How does a small protein grip a surface that is part exposed backbone, part greasy side chains and part charge? That is the problem posed by this site on a DUF1893 domain-containing protein from Vallitalea, where a strand runs through a polar loop into a helix. Polar groups that give up water need new partners, while nonpolar ones need a close fit.

The target sequence: MIDKRGAAMGAINLSEEMKGIIEHIKHGDLTCMVEYKGEVVFRSKDKGVKPLMDYIALNKDYSPITVKDKIMGKGAMVLAIKGMAHEVITPIISEKALHLAHQYGIHVFYEKVVPYIVNRTGTGSCPIEASVDGIDTIEEAYQAIVKTLEQLRKGMKS

The starting binder, a 65-residue miniprotein: MRRSRFQNEYDPRVFVDEDGETHRIESEEQIEELMREYRESGYSERDLSFLERVFAFFAERLRAQ

Predicted structure:
């Protein structure tokens, strides 16, 4: 069931102020910031889903939060929602992440939507996107991410 | 004015990597090369199956013309 509120919540008329925020994210040193009541309460330079996994592990009770992230795939969106986000600001979001945000009523401000976010070659965070593909329940998707990260940590490349 | 209430920019033949680099898919030959590289990169069979679905999406978009 697709909620028309999702389209309104994902539809973007980017104000000049919001464009400036997105440009700051694009060119800044941080990959992820979490804000609560207008204050930055978490910062990271790590790639992939690690920033939001680390934020969730802090077990803060902030709600609602704003997530600012350079690149939002579906895995990152699952974690933003798990972390009690109501707003996500990102220059780049995947179509599947955007649809999930609409399903959960998350306000997303973005510059570009792409069908998929995948690593080009080598090692990467592709296992995370694979792990949540086809899962739209936040708790199930979160557990799939946790399991996948545990498996990656136990696996060692020779 | 290029403000859109639905999305500001969408190209069904583009993907982005985790570094933010944009990659436009313009041919099935590109898809074949990417999948060869992925198969050589040590991904699990499950993860490769996901990547095959991703690039089947792009191949279908190329053929929709």
């Amino acid at each position: 069931m697709i909620d028309k509120r999702g389209a309104a919540m994902g539809a973007i008329n980017l104000s000049e102020e919001m464009k400036g925020i997105i440009e700051h994210i694009k060119h800044g040193d941080l990959t992820c910031m979490v804000e609560y009541k207008g204050e930055v309460v978490f910062r990271s330079k790590d790639k992939g889903v690690k920033p939001l996994m680390d934020y969730i592990a802090l077990n803060k009770d902030y709600s609602p939060i704003t997530v600012k992230d350079k690149i939002m795939g579906k895995g990152a969106m699952v974690l933003a929602i798990k972390g009690m986000a109501h707003e996500v600001i990102t220059p780049i979001i995947s179509e599947k992440a955007l649809h999930l945000a609409h399903q959960y009523g998350i306000h997303v401000f973005y510059e570009k939507v792409v069908p998929y976010i995948v690593n080009r070659t080598g090692t990467g965070s592709c296992p995370i996107e694979a792990s949540v593909d086809g899962i739209d329940t936040i708790e199930e998707a979160y557990q799939a991410i946790v399991k996948t990260l545990e498996q990656l940590r136990k696996g060692m490349k020779s | 004015m290029r403000r859109s209430r639905f999305q500001n920019e969408y190209d069904p033949r583009v993907f982005v990597d985790e570094d933010g680099e944009t990659h436009r898919i313009e041919s099935e030959e590109q898809i074949e090369e990417l999948m060869r590289e992925y198969r050589e990169s040590g991904y699990s069979e499950r993860d490769l199956s996901f990547l095959e679905r991703v690039f089947a999406f792009f191949a279908e978009r190329l053929r929709a013309q």

Every structure and binding outcome here comes from prediction, and none from experiment. Each mutant is built on the current lead, the best design so far, and compared with it.

## Proline at 51

Binder L51, in the second helix, rests against target V118 and C126. What does L51→P do to the strength of the complex? It is predicted to weaken it greatly, so the starting design stays. No reliable binding arrangement emerges, probably because proline, lacking a backbone NH, disrupts the helix.

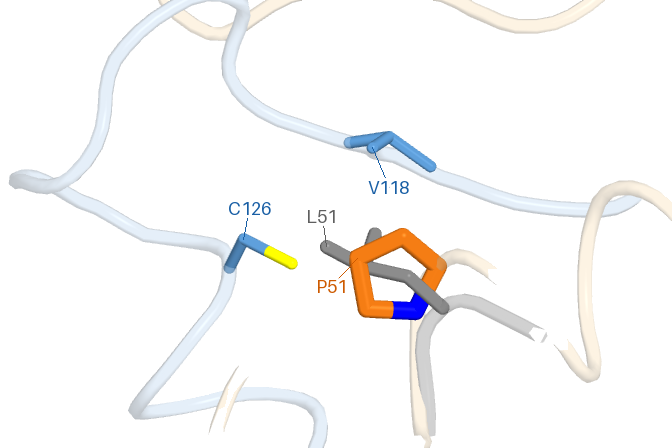
L51→P near target V118 and C126, with the old side chain gray, the new one orange and target residues blue. Throughout, dashed lines are the polar contacts of just the one model drawn; the text counts only contacts that most of the models share.

## Tryptophan at 50

Binder F50, in the same helix, lies against target Y116, E129, A130 and D133. Would F50→W make the complex more or less stable? More stable, as modelled, and this becomes the current lead. W50 trades Y116 for target C126, which binder L51 releases. The larger ring plausibly covers the target helix better.

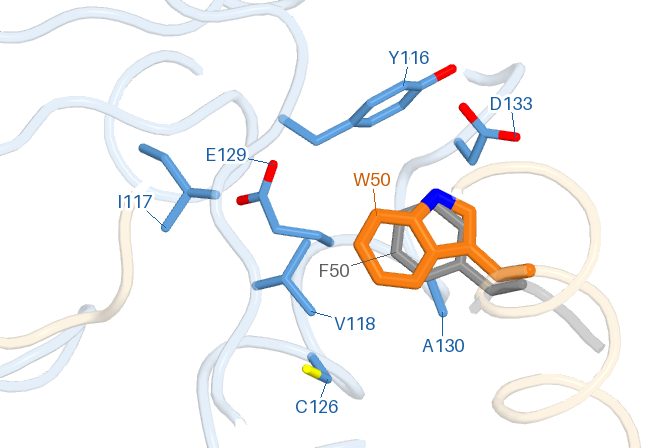
F50→W beside target Y116, C126, E129, A130 and D133.

## Histidine at 50

Binder W50 now spans target C126, E129, A130 and D133. Is W50→H better, worse or the same for binding? Far worse in prediction, so tryptophan stays. Histidine hydrogen-bonds to D133 and keeps A130 but loses C126 and E129, suggesting that a polar bond cannot replace broad coverage here.

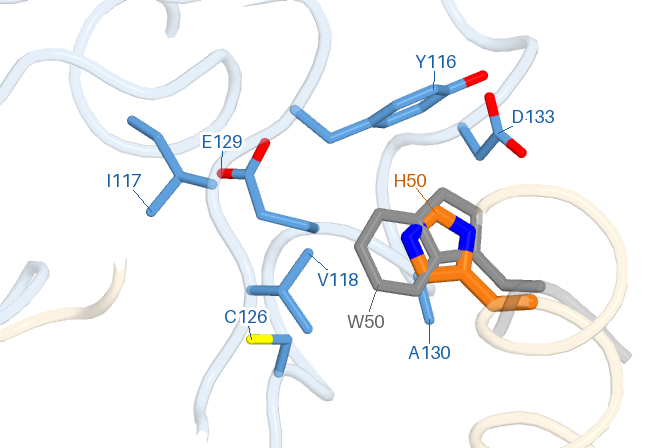
W50→H beside target C126, E129, A130 and D133.

## Phenylalanine at 43

Binder loop residue Y43 touches target G122 and C126, hydrogen-bonding to the G122 backbone. Does Y43→F undermine the current lead? No, predicted binding keeps pace, and the lead is unchanged. F43 loses the bond but touches target T121, G122 and C126, so the hydroxyl seems dispensable.

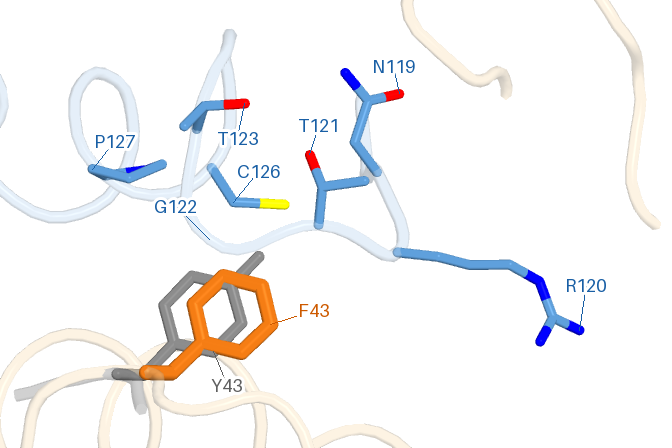
Y43→F near target T121, G122 and C126.

## Tyrosine at 17

D17, on the binder's first strand, only grazes target I71, I117, V118 and N119. Is binding impaired by D17→Y? No, it is predicted to be preserved, though the mutant is not adopted. Y17 meets target V118, N119 and R120, and the binder shifts, its D19 switching salt bridges from target K47 to R120. Gains and losses apparently cancel.

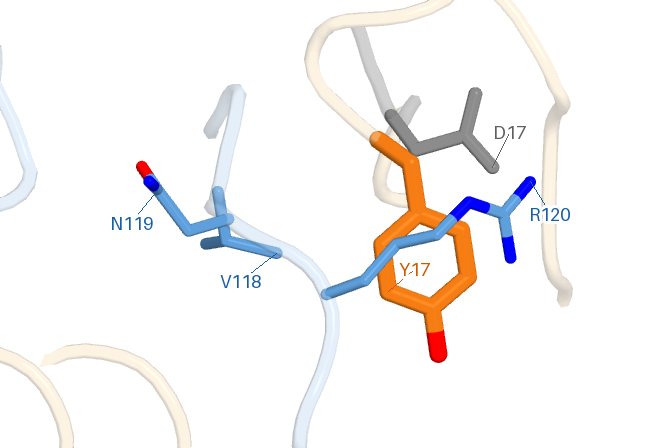
D17→Y beside target V118, N119 and R120.

## Tryptophan at 23

H23, on the binder's second strand, leans on target R120. What does H23→W mean for binding? A predicted reduction, so histidine stays. Tryptophan still reaches R120, but binder T22 loses its hydrogen bond to target K112, perhaps because the bulkier ring nudges the strand.

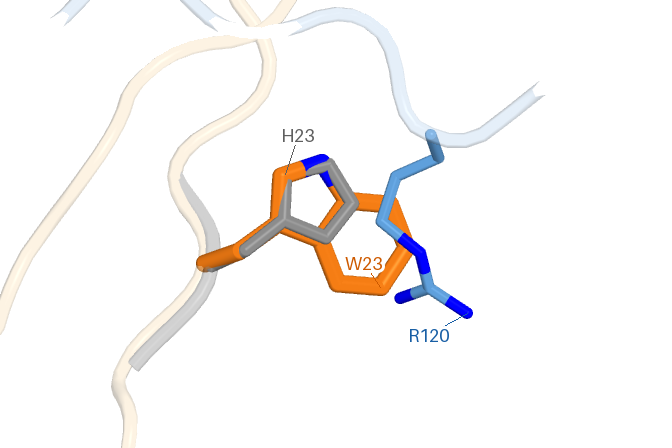
H23→W beside target R120.

## Positions 9 and 14

Binder loop residue E9 touches target K112 and pairs backbones with V113, while the binder's first-strand V14 skims target V114 and P115. What do E9→N and V14→A do to the complex's strength? They are predicted to strengthen it, and both join the current lead.

N9 keeps the backbone pairing, and A14 remains peripheral. Binder Y10 gains target V114, and binder D17 and E18 engage target R120, though other contacts lapse, including binder W50's with C126. The interface may settle more favorably, but neither replacement can be credited alone.

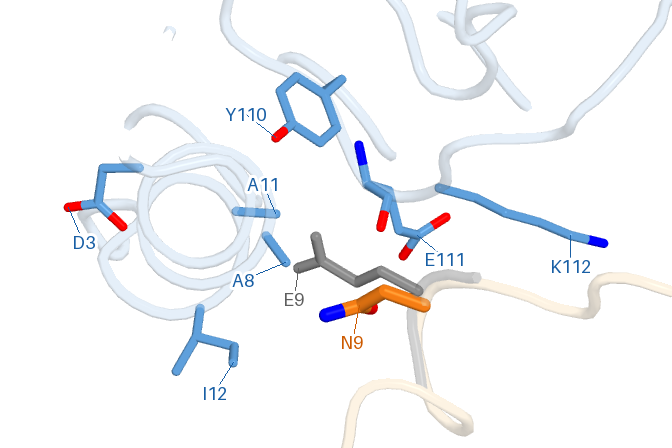
E9→N near target I12, E111 and K112.

## Positions 37 and 50

E37, in the binder's first helix, hydrogen-bonds to target T121, and binder W50 covers target E129, A130 and D133. Would E37→Y with W50→F give a more or less stable complex? Much less stable, by prediction, and neither is kept. Y37 bonds to the T121 backbone and F50 regains target Y116, while binder D17 and E18 release target R120. Undoing the earlier tryptophan gain probably contributes, but Y37's share is unknown.

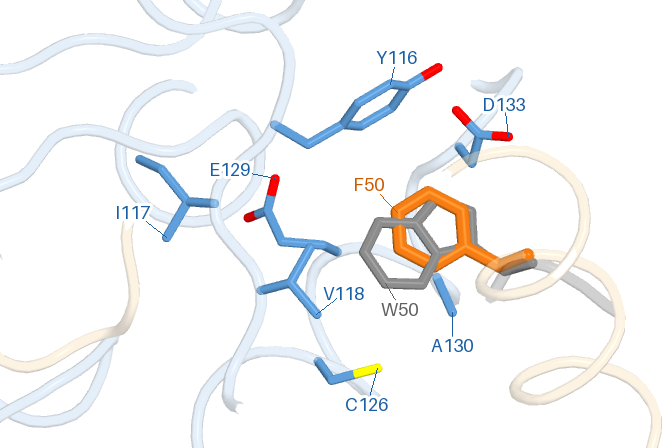
W50→F beside target Y116, E129, A130 and D133.

## Positions 54 and 60

In the binder's second helix, V54 touches target Y116 and E60 has no lasting partner. Is V54→A with E60→R better, worse or the same? Computed binding is far worse, and both are dropped. A54 still reaches Y116 and R60 stays unengaged, but hydrogen bonds to target R120, T121 and G122 disappear. Lost bulk or reversed charge could be responsible.

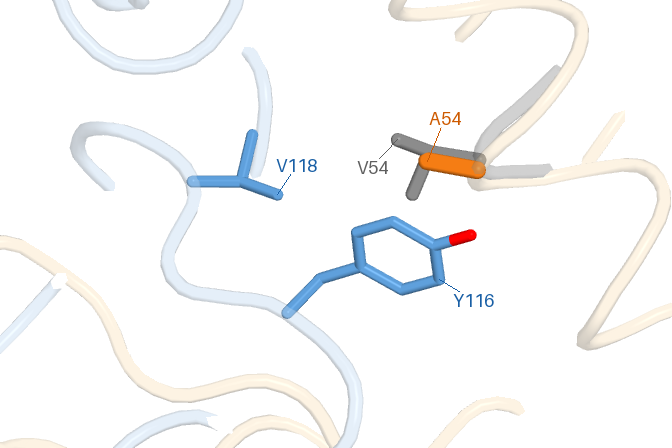
V54→A near target Y116 and V118.

## Asparagine at 19

Binder loop residue D19 forms a salt bridge with target K47. Does D19→N undercut the current lead? No, modelled binding stays about level, and the lead retains D19. Asparagine hydrogen-bonds to K47 instead, suggesting that a neutral polar partner suffices.

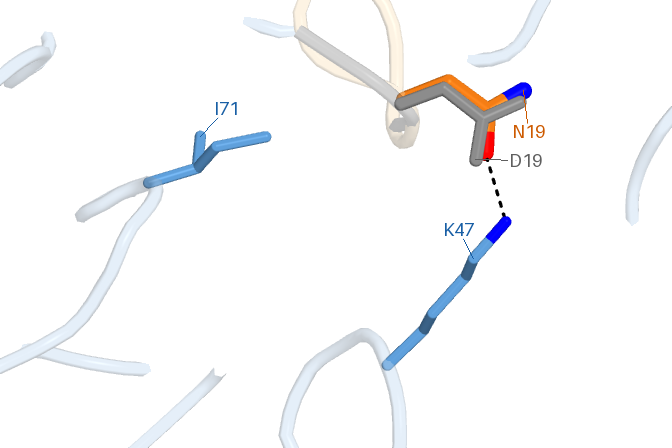
D19→N near target K47 and I71.

## Positions 10 and 38

Binder loop residue Y10 hydrogen-bonds to target E95 and lies across V113, V114 and P115. The binder's first-helix Y38 bonds to the target's N119 backbone and touches T121. Do Y10→R and Y38→D impair binding? Yes, severely in prediction, so both tyrosines stay. The mutant cannot be placed reliably on the target. Charged groups probably substitute poorly for these rings, though either replacement could dominate.

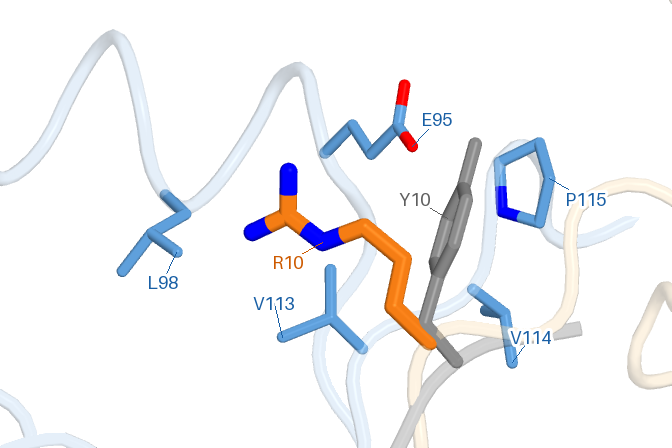
Y10→R near target E95, V113, V114 and P115.

## Positions 4 and 17

Binder loop residue S4 has no steady partner, and binder D17 now touches target R120. What follows from S4→M with D17→Q? Sharply reduced predicted binding, and neither is kept. M4 stays unengaged and Q17 still touches R120, but the salt bridge to target K47 and hydrogen bonds to R120 and T121 vanish. Those indirect losses may matter, since the local contacts explain little.

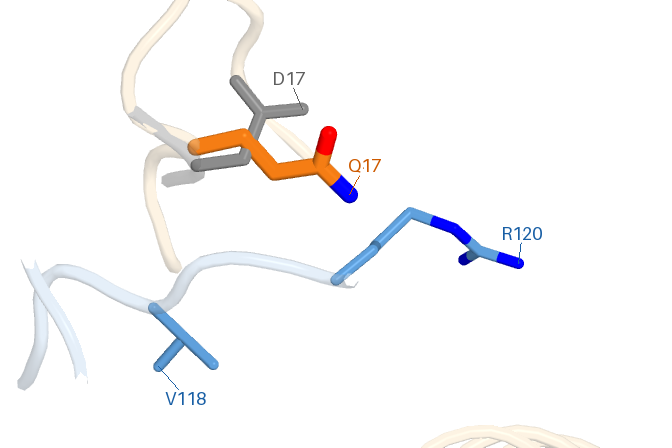
D17→Q beside target V118 and R120.

## Positions 19 and 50

Binder D19 pairs with target K47, and binder W50 sits on target E129, A130 and D133. What do D19→N and W50→F do to the complex? They are predicted to weaken it, so the current lead stands. N19 hydrogen-bonds to K47, while F50 adds target Y116 and C126. Because D19→N alone is neutral, the smaller ring is the likelier cause, despite its added neighbors.

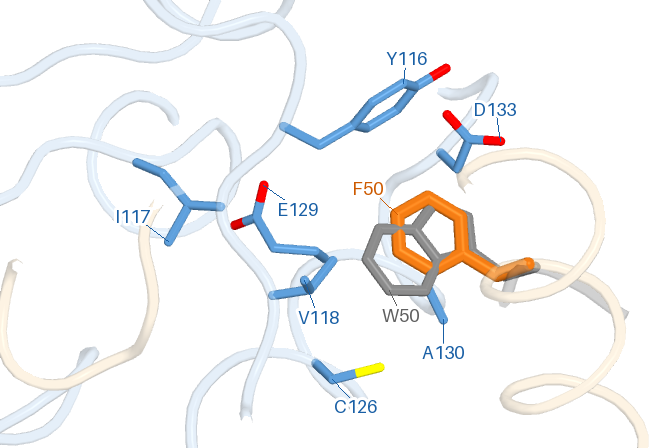
W50→F beside target Y116, C126, E129, A130 and D133.

## Isoleucine at 43

Binder Y43 now rests only on target G124. Would Y43→I make the complex more or less stable? More stable, as computed, and I43 enters the current lead. It touches target G122, binder F15 gains target R120, and binder E18 moves its hydrogen bonding from R120 to target N119 and S125. A compact, branched side chain may fit this glycine-rich loop better than either aromatic ring.

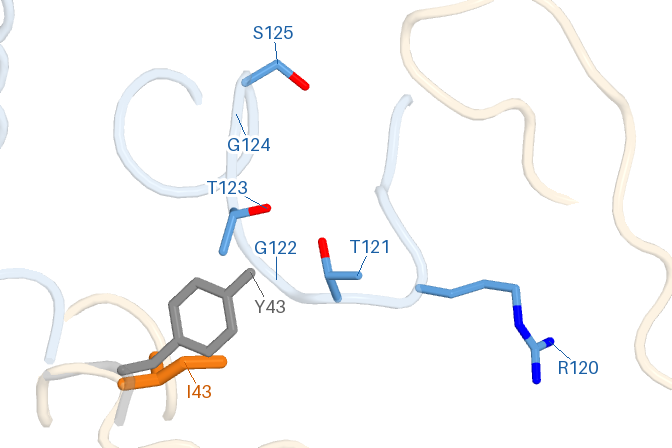
Y43→I along the target stretch from R120 to S125.

## Positions 5 and 58

Binder loop residue R5 has no lasting hold on the target, while F58, in the binder's second helix, lies against target P115 and Y116. Is R5→K with F58→I better, worse or the same? Predicted binding is far worse, and neither is kept. Neither new residue engages the target, and binder L34 releases target R120. Losing the ring over P115 and Y116 seems the likelier cause, though this pair cannot isolate it.

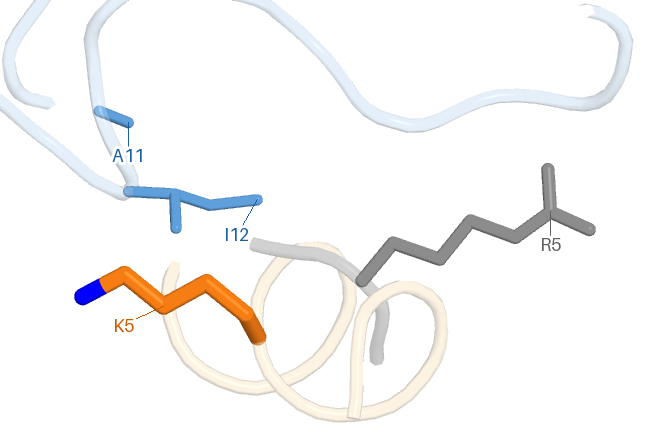
R5→K near target A11 and I12.

## Lysine at 23

Binder H23 still leans on target R120. Does H23→K undermine the current lead? Yes, predicted binding falls steeply, so histidine remains. Lysine finds no lasting contact, and binder F15 and L34 also lose R120. Lysine plausibly repels the arginine, and since tryptophan also does worse, a compact, mostly neutral ring seems to suit this spot.

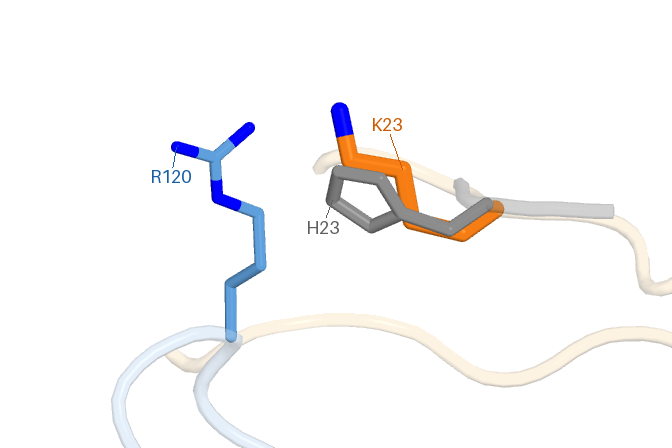
H23→K near target R120.

## Positions 11 and 46

Binder loop residue D11 brushes target P115. The binder's second-helix R46 touches target S131 and hydrogen-bonds to T148 and the P127 backbone. Is binding impaired by D11→R with R46→Y? Yes, heavily, as modelled, and both are dropped. R11 gains target K112, V113 and V114, but Y46 exchanges all of arginine's partners for target A130. That loss may outweigh the gains, though R11 could also hurt by placing a positive charge beside K112.

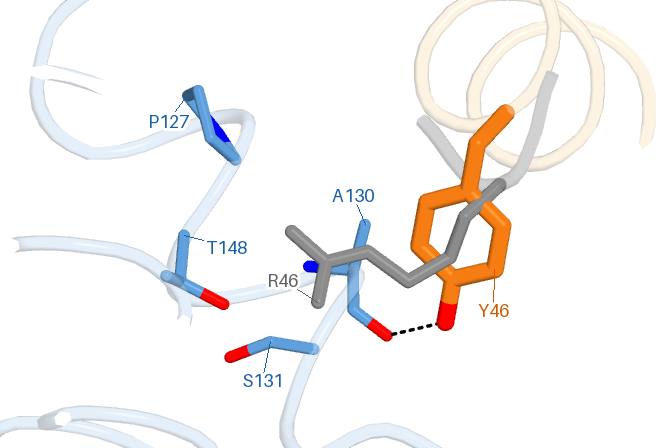
R46→Y near target P127, A130, S131 and T148.

## Histidine at 58

Binder F58 covers target P115 and Y116. What does F58→H mean for binding? A large predicted reduction, so phenylalanine stays. Histidine only grazes those residues, and binder N9 loses its touch on target K112. Together with the isoleucine mutant, this suggests that the patch needs a sizeable nonpolar ring.

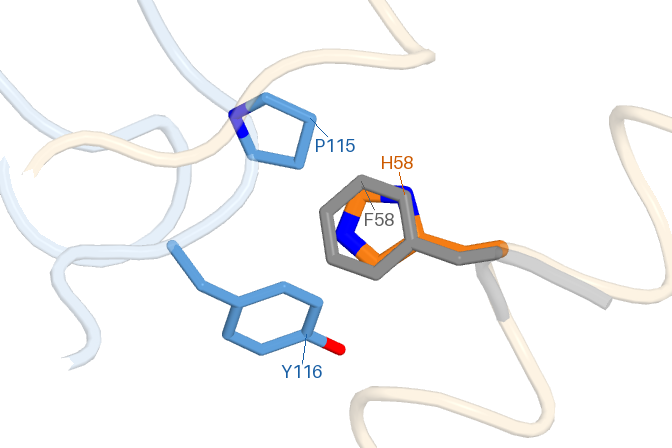
F58→H near target P115 and Y116.

## What this target wants

The best design overall carries E9→N, V14→A, Y43→I and F50→W, and is predicted to bind far better than the starting binder.

Its sequence: MRRSRFQNNYDPRAFVDEDGETHRIESEEQIEELMREYRESGISERDLSWLERVFAFFAERLRAQ

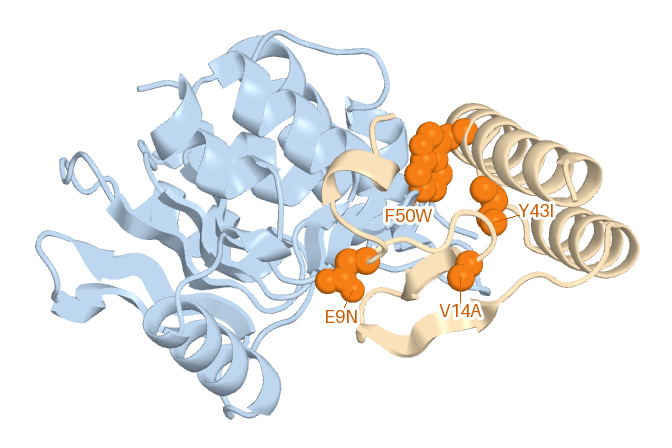
The final complex, with the target pale blue, the binder pale orange and side chains that differ from the start as orange spheres.

The predictions favor a binder that pairs backbones with the target's strands, through binder N9 and V16, and covers the nearby surface with well-fitted side chains. The clearest binder preferences are tryptophan at 50 against the target helix, phenylalanine at 58 over target P115 and Y116, histidine at 23 beside target R120, and isoleucine at 43 against the glycine-rich loop. Paired replacements argue, less directly, for keeping binder Y10, D17, Y38, R46 and V54. At binder position 19, either aspartate or asparagine can partner target K47.

The predictions disfavor proline within the binder's second helix, smaller rings at 50 or 58, extra bulk or positive charge at 23, and charged groups replacing the tyrosines at 10 and 38 together. In these models, a new hydrogen bond or an extra neighbor is no guarantee of better binding, and the fit of the side chain appears to matter more.